The target is an HTH LytTR-type domain-containing protein from Bacillota, and the sequence used here may represent a single domain of it.

Target sequence: MDPKKVNPASHLPASRISINLGNERVFVKIEEIYYIEKAGRQTLIHCVNEKFKTRETLQELEQRLGTGFFRSHKSYIININRVERIVSFPGSSYYEVKFEDYKGKALLSRDRVHELTGLLER

Starting binder sequence: QLSGERLSEREYERETLILHRRMDRHDARVERRKAEQGPESEEQEEEDEAIMDAFLARHRLLQELAQ

Modelled complex:
Amino acid sequence: MDPKKVNPASHLPASRISINLGNERVFVKIEEIYYIEKAGRQTLIHCVNEKFKTRETLQELEQRLGTGFFRSHKSYIININRVERIVSFPGSSYYEVKFEDYKGKALLSRDRVHELTGLLER
Amino acid sequence: QLSGERLSEREYERETLILHRRMDRHDARVERRKAEQGPESEEQEEEDEAIMDAFLARHRLLQELAQ
């Protein structure tokens, strides 16, 4: 669909995702998420000012996050709009994903590089 | 020794490369086993995931020490 009718003055709310923290739910602006990673049985959500821990899975979250997010590795989902650069390591199938104004880094597996590059070139 | 110390950029890159190579060897081992023995049981899959979880925990630690 052509988004020409999307207008900030239309008062559309910012897109948010609810995250279950157990005895509370938080509503996180998806634009504030850098990346999400699996940490054992927990999922860590890295945001601008805060990190959240949830038992919700990457697969469950991926379905709700939409097209601005990319499954870069079995254990990572990245916000493609916040990617600064991708770093290769000699002799490795793993790349590091570095984000704008954030020190945390995600992983990108080699077999997903082509798809990601196509999305970023848009 | 990493306890109580921050990592320089050079140290972070070196430790990360070592970690990535270990992850590559683990991945290769898993793929070779699947090719030789067929699909993994649930128990084997859990063991392989636990090993990867440990590598990722190490990666998070290296990032903390580099900050």

The site spans several strands and loops of the target. It presents aromatic and aliphatic side chains (Y76, F89, Y94, L107), charged residues (E37, K38, E96, K105) and a serine-rich loop running from S88 to S93. The 67-residue minibinder meets it with two helices: helix 1 lies along target F89, Y94 and E96, while helix 2 reaches from target K38 past Y76 to K105.

Each design is built on the best design so far and compared with it. Substitutions are always in the binder, and target residues are labelled as such. All structures and binding outcomes are computational estimates, and none has been measured.

## Design 1: E43A

E43A, in helix 2, leaves predicted binding unchanged. Neither glutamate nor alanine makes a persistent contact with the target here, and the starting design is retained.

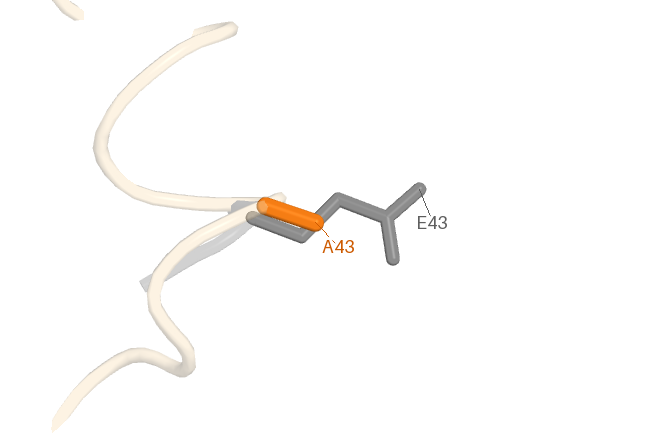
Binder substitution E43A, with the old side chain in gray and the new in orange; target residues, blue in close-ups, are too distant to be drawn. Each close-up shows one of several predicted models, with close polar atoms joined by dashes; only those that persist from model to model count as bonds in the text.

## Design 2: K34R

The helix 1 substitution K34R is predicted to be tolerated, without benefit. It preserves the positive charge at a position where neither side chain engages the target, and it is not kept.

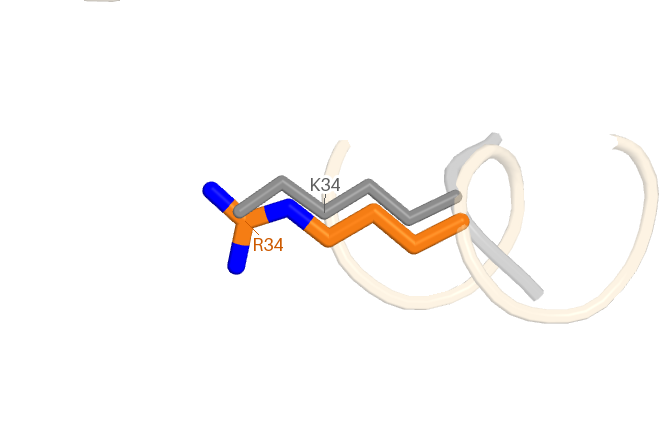
Binder substitution K34R, with no target residue near enough to show.

## Design 3: E64A

With E64A in helix 2, the design ranks level with the start. Position 64 has no stable target partner before or after. Binder H59 gains packing against target E96, but no advantage follows and E64 stays.

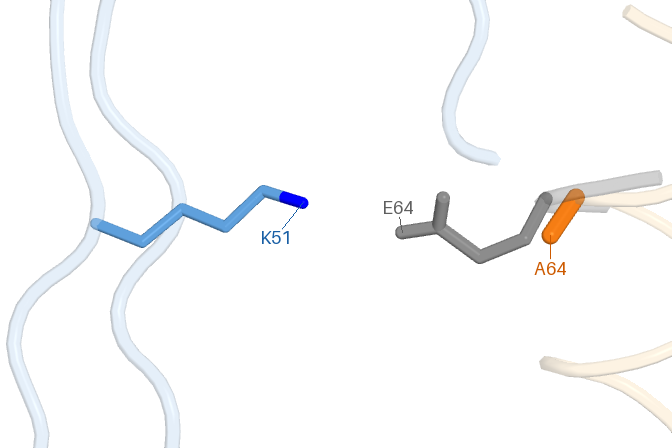
Binder substitution E64A, shown with target K51.

## Design 4: L17Y

Predicted affinity falls with L17Y in helix 1. Leucine rests against target F89, whereas tyrosine only grazes target F89 and P90. The larger, rigid ring probably fits poorly against this loop, and leucine is retained.

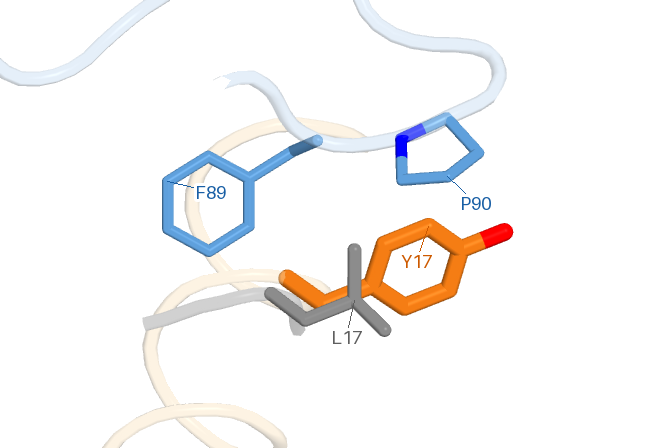
Binder substitution L17Y beside target F89 and P90.

## Design 5: R21Y, D24S and R60K

Combining R21Y and D24S in helix 1 with R60K in helix 2 greatly reduces predicted binding. Binder D24 hydrogen-bonds to target S92 and the S93 backbone and lies against target S93 and Y94; the shorter serine makes only a hydrogen bond to S93. Binder K60 touches target L44 in place of arginine's salt bridge to target E37 and contact with A39, while position 21 remains unengaged.

New contacts from binder M23 to target L107 and binder M52 to target K74 do not compensate. A looser hold on the serine loop may contribute, but the three effects cannot be separated.

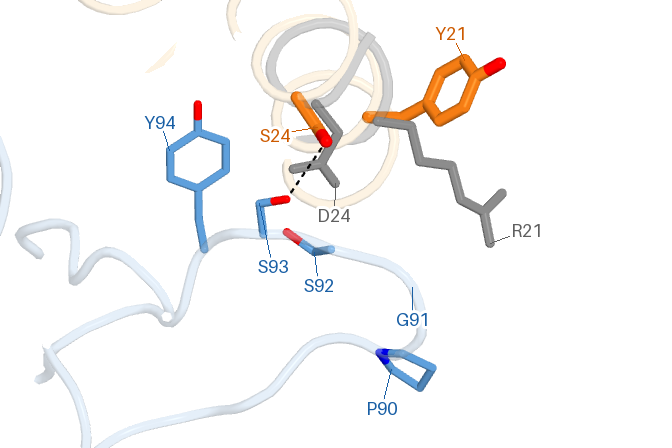
Binder substitutions D24S and R21Y, with target residues P90 to Y94.

## Design 6: L17P, R60D and E64R

The design carrying L17P in helix 1 and R60D and E64R in helix 2 ranks far lower. It cannot be placed reliably on the target, so its contacts are unknown. Proline may distort the helix where L17 met target F89, and aspartate at binder position 60 could repel target E37.

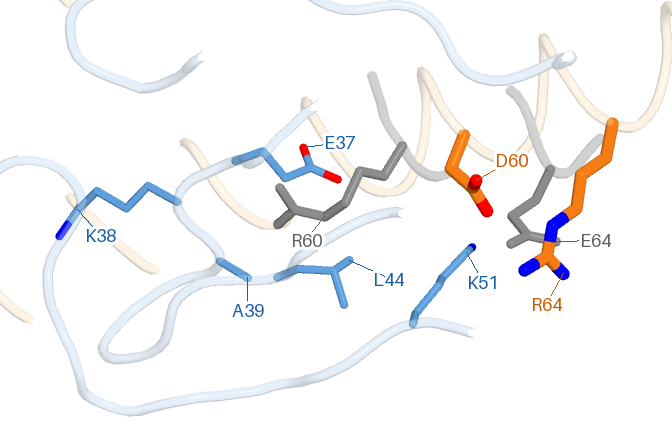
Binder substitutions R60D and E64R, with target E37, K38, A39, L44 and K51.

## Design 7: S8N, E13R and I51Q

Predicted binding is improved by the combination of S8N in a loop, E13R in helix 1 and I51Q in helix 2. Binder E13 only brushes target F89, whereas arginine, a long hydrogen-bond donor, reaches the backbone of target S88. Positions 8 and 51 have no lasting target contact in either form. The new bond is a plausible cause, although E13R is not tested alone. All three substitutions are carried forward in the best design so far.

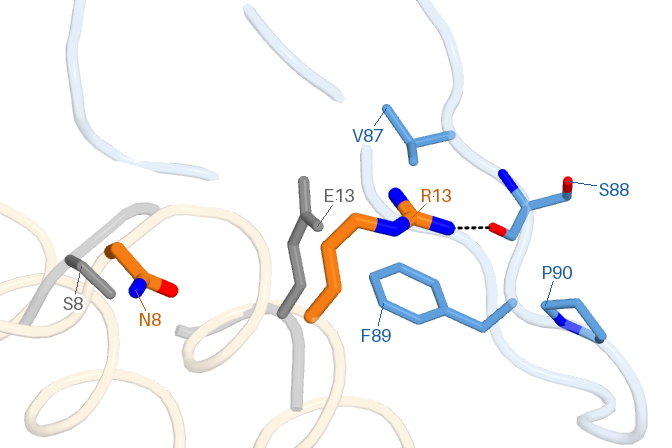
Binder substitutions E13R and S8N, with target V87, S88, F89 and P90.

## Design 8: E31A

E31A in helix 1 has no appreciable effect on predicted affinity. Neither residue interacts steadily with the target, so the carboxylate appears dispensable to the interface. The substitution is not adopted.

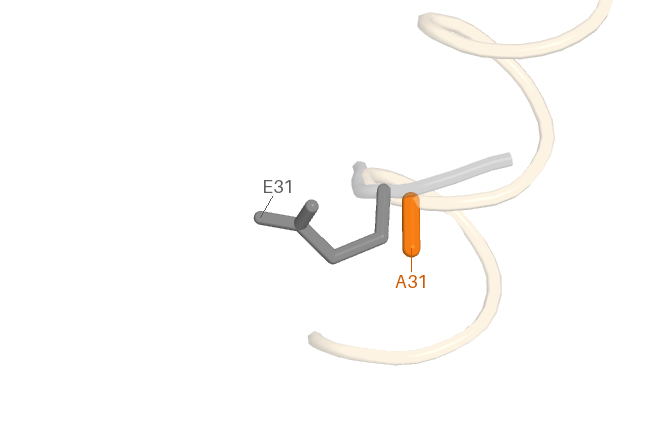
Binder substitution E31A, with no target residue within drawing range.

## Design 9: D24E, D27M and R60Q

The modelled interaction gets weaker when D24E and D27M in helix 1 accompany R60Q. Methionine cannot reproduce the hydrogen bond from binder D27 to target Y94 and hardly meets the ring. Binder E24 bonds to target S93 but loses target S92, which binder H20 takes up. Binder Q60 replaces the salt bridge to target E37 with a hydrogen bond. The altered polar contacts around target Y94 may explain the loss, though no substitution is isolated.

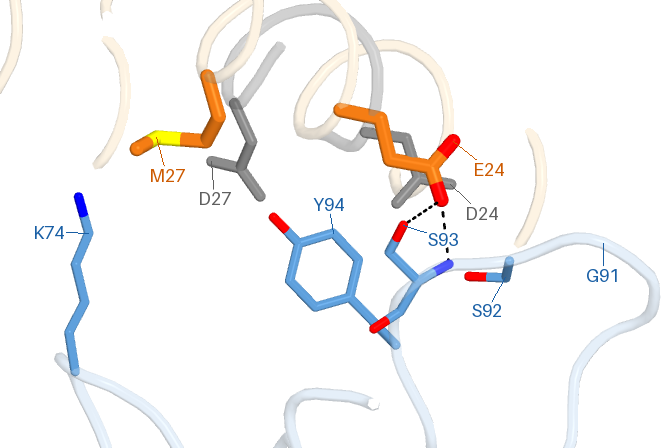
Binder substitutions D24E and D27M, with target K74 and G91 to Y94.

## Design 10: R13F, L56Y and R60Q

Together, R13F, L56Y and R60Q are predicted to be severely damaging. Binder F13 lies against target F89 and P90 but gives up the bond to the S88 backbone. In helix 2, L56 packs against target Y76, whereas Y56 instead contacts and hydrogen-bonds to target S75. Binder Q60 has no stable partner here. The new aromatic contacts seem a poor exchange for the old ones, but the cost of each is unresolved.

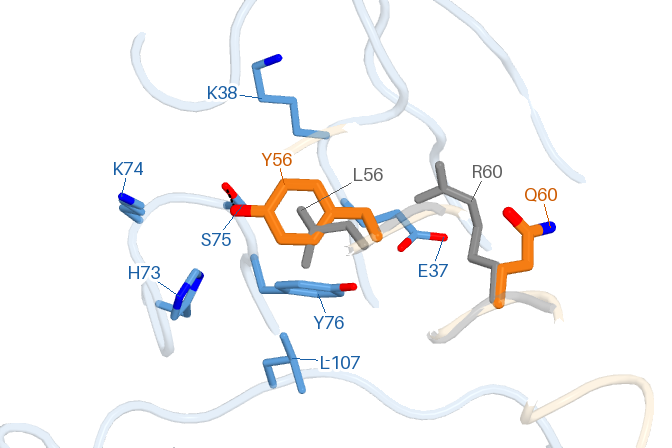
Binder substitutions L56Y and R60Q, with target residues including E37, S75 and Y76.

## Design 11: Y12F, L17F and D53E

Predicted affinity falls sharply with Y12F and L17F in helix 1 and D53E in helix 2. Lacking the hydroxyl, binder F12 loses the hydrogen bond and packing with target E96 and only skims target K105. Binder F17 loses target F89, while E53 preserves the salt bridge to target K38.

Elsewhere, binder H59 switches its hydrogen bond from target E96 to target Y76, and binder L56 leaves that ring. Losing both bonds to target E96 is one possible source of the combined penalty.

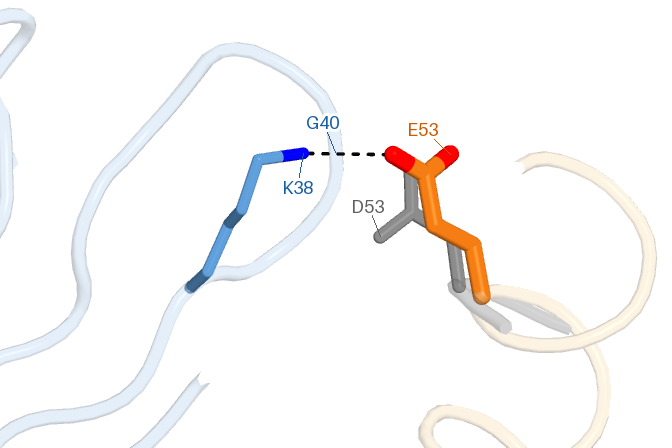
Binder substitution D53E, with target K38 and G40.

## Design 12: R21I

R21I in helix 1 ranks about the same as the best design so far. Arginine has no regular target contact, and isoleucine only just reaches target G91. Nearby, binder D24 gains a hydrogen bond to target S93 and loses packing against target S92. These small shifts bring no net gain, and R21 stays.

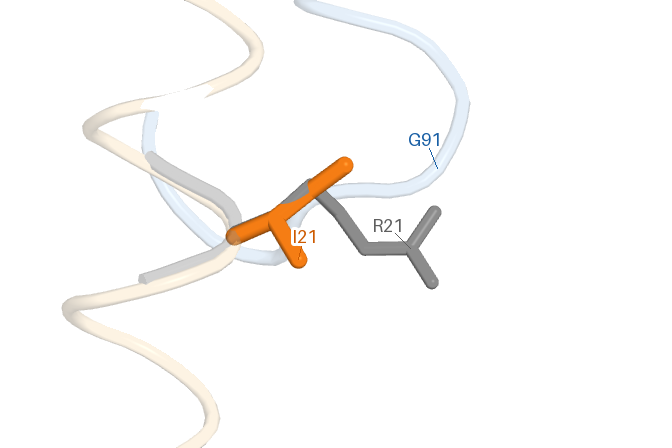
Binder substitution R21I near target G91.

## Design 13: R13M, D27P and Q63G

Predicted binding is much reduced by R13M and D27P in helix 1 together with Q63G in helix 2. The original residues hydrogen-bond to the target at the S88 backbone, Y94 and the K105 backbone, respectively. The variant yields no dependable model of the complex. Proline and glycine both tend to destabilize helices, so the damage may extend to the binder's fold.

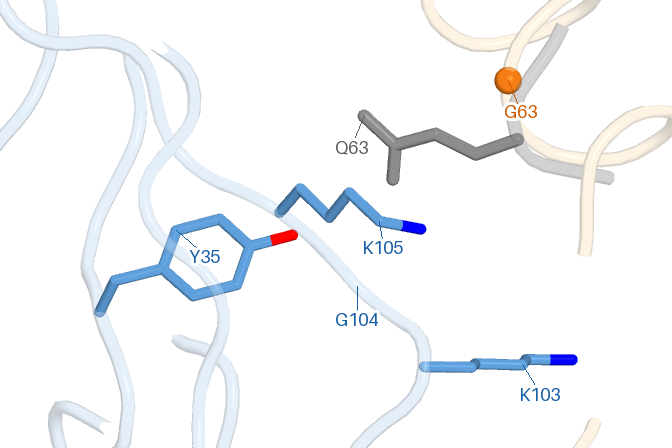
Binder substitution Q63G, with the variant overlaid on the earlier design's pose beside target Y35, K103, G104 and K105.

## Design 14: L17N

L17N is predicted to be tolerated but offers no gain and is not kept. Asparagine, close to leucine in size, maintains the contact with target F89, and binder R21 adds a hydrogen bond to the backbone of target P90. Taken with L17Y, this suggests that size matters more than hydrophobicity at position 17.

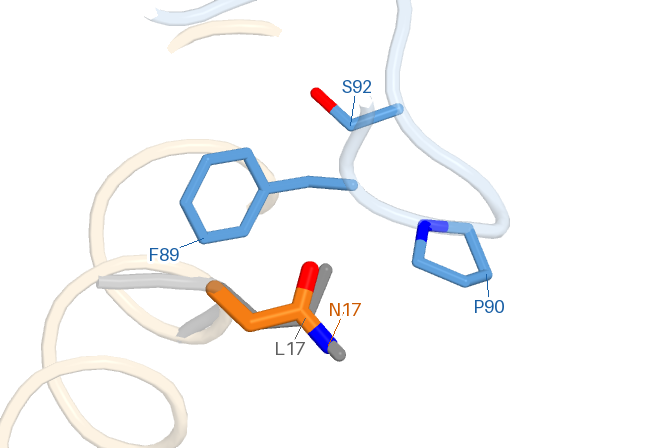
Binder substitution L17N, with target F89, P90 and S92.

## Design 15: M23K

The modelled interaction gets far weaker with M23K in helix 1. Both side chains lie against target Y94, while contacts with target S92 pass from binder D24 to binder H20, and D24 gains a bond to target S93. These changes alone do not explain so large a loss. A likely cost is the partial burial of lysine's charge where uncharged methionine covered an aromatic surface.

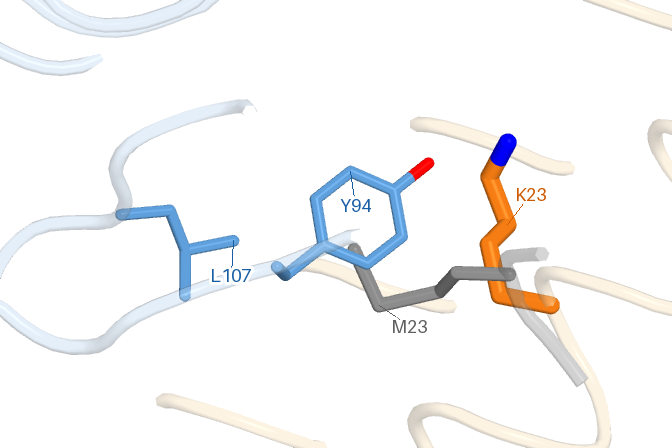
Binder substitution M23K, with target Y94 and L107.

## Design 16: H20F

Predicted affinity rises with H20F in helix 1. Histidine contacts target F89 and Y94; phenylalanine keeps both and extends to target E96 and L107. Binder H59 also gains packing against target E96. The larger, nonpolar ring probably fills this mostly hydrophobic patch more completely. H20F joins S8N, E13R and I51Q in the best design so far.

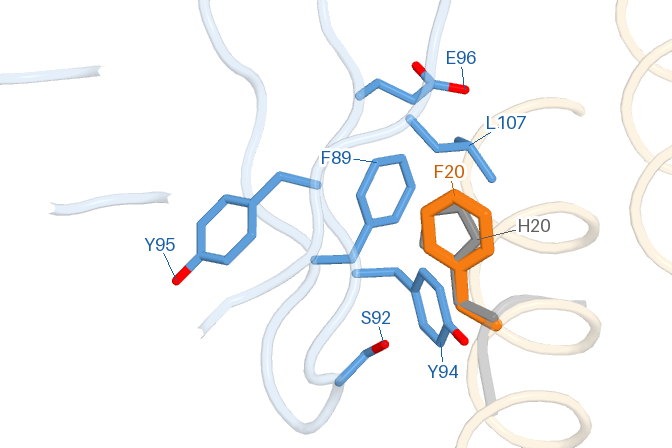
Binder substitution H20F among target F89, S92, Y94, Y95, E96 and L107.

## Design 17: R13Q, D24L and Q63E

With R13Q, D24L and Q63E, the design ranks much lower. Leucine cannot make the hydrogen bonds from binder D24 to target S92 and S93, and it only lightly touches the loop. Binder R13, by now in marginal contact with the target, gives way to a glutamine resting on target F89. Binder E63 keeps the contacts with target K105, although binder H59 and R60 lose their packing against target L107 and A39, respectively. D24L is the most evident suspect, but its effect is not isolated.

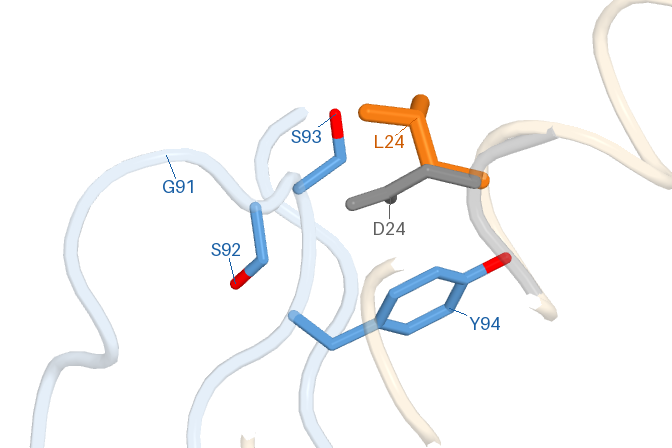
Binder substitution D24L, with target G91, S92, S93 and Y94.

## Design 18: M23Y, M52L and R60Y

M23Y in helix 1, combined with M52L and R60Y in helix 2, reduces predicted binding. Binder Y23 still meets target Y94, and L52 trades a faint contact with that residue for packing against target K38 and K74. Binder Y60 leaves target E37 and A39 and scarcely reaches target K51.

Binder F20 and F55 gain packing, but binder D27 loses its hydrogen bond to target Y94, and D24 shifts a bond from target S92 to S93. Crowding by the tyrosine at position 23 could underlie this, though the other substitutions may contribute.

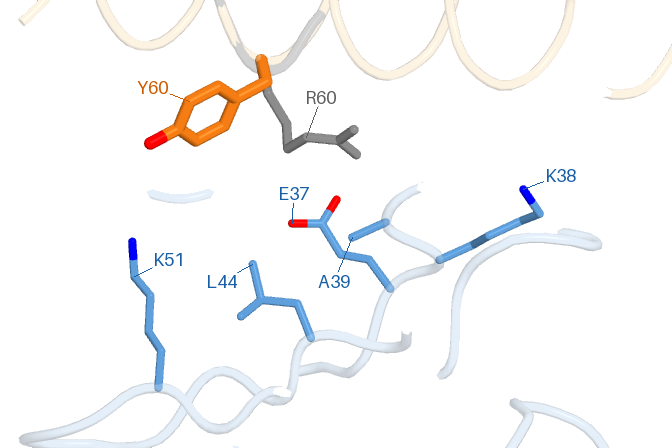
Binder substitution R60Y, with target E37, K38, A39, L44 and K51.

## Design 19: R60A

Predicted binding is essentially unchanged by R60A, which is not adopted. Alanine gives up both the salt bridge to target E37 and the packing against target E37 and A39. These contacts evidently add little, perhaps because water competes for the charged groups. Their removal alone is therefore unlikely to explain the losses in earlier combinations that altered R60.

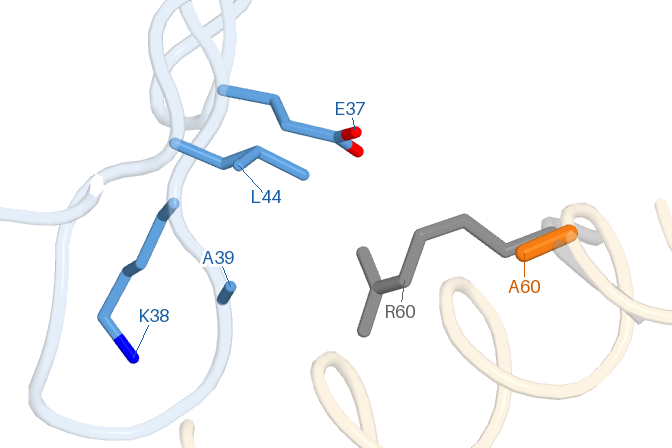
Binder substitution R60A, with target E37, K38, A39 and L44.

## The resulting design and the target's preferences

The best design overall is design 16, which carries S8N, E13R, H20F and I51Q. It ranks far higher than the start, and its interface is predicted with confidence.

Final binder sequence: QLSGERLNEREYRRETLILFRRMDRHDARVERRKAEQGPESEEQEEEDEAQMDAFLARHRLLQELAQ

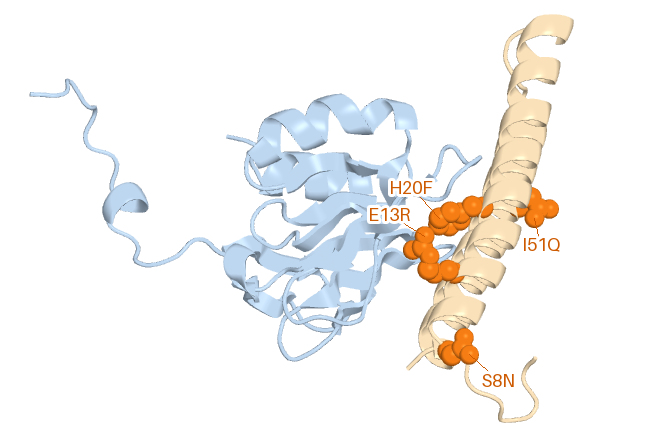
The final complex, with the target in pale blue, the binder in pale orange and side chains that differ from the start as orange spheres.

The predictions favor a nonpolar centre on helix 1, with phenylalanine at binder position 20 against target F89, Y94 and L107, and methionine at 23 over target Y94. Binder T16 and a medium-sized residue at 17, leucine or asparagine, complete the packing against target F89.

Around this centre, the preferred models keep polar partners: binder D24 for target S92 and S93, binder D27 for target Y94, and binder Y12 and H59 for target E96. Helix 2 also pairs D53 with target K38, L56 with target Y76 and Q63 with the backbone of target K105. Support for these residues, and for arginine at 13, comes from modelled contacts and combined substitutions only.

Binder positions 21, 31, 34, 43, 60 and 64 each tolerate the single substitution tested. The predictions disfavor lysine at 23 and a bulky aromatic ring at 17 and, less directly, replacing D24 or placing proline or glycine in the contacting helices.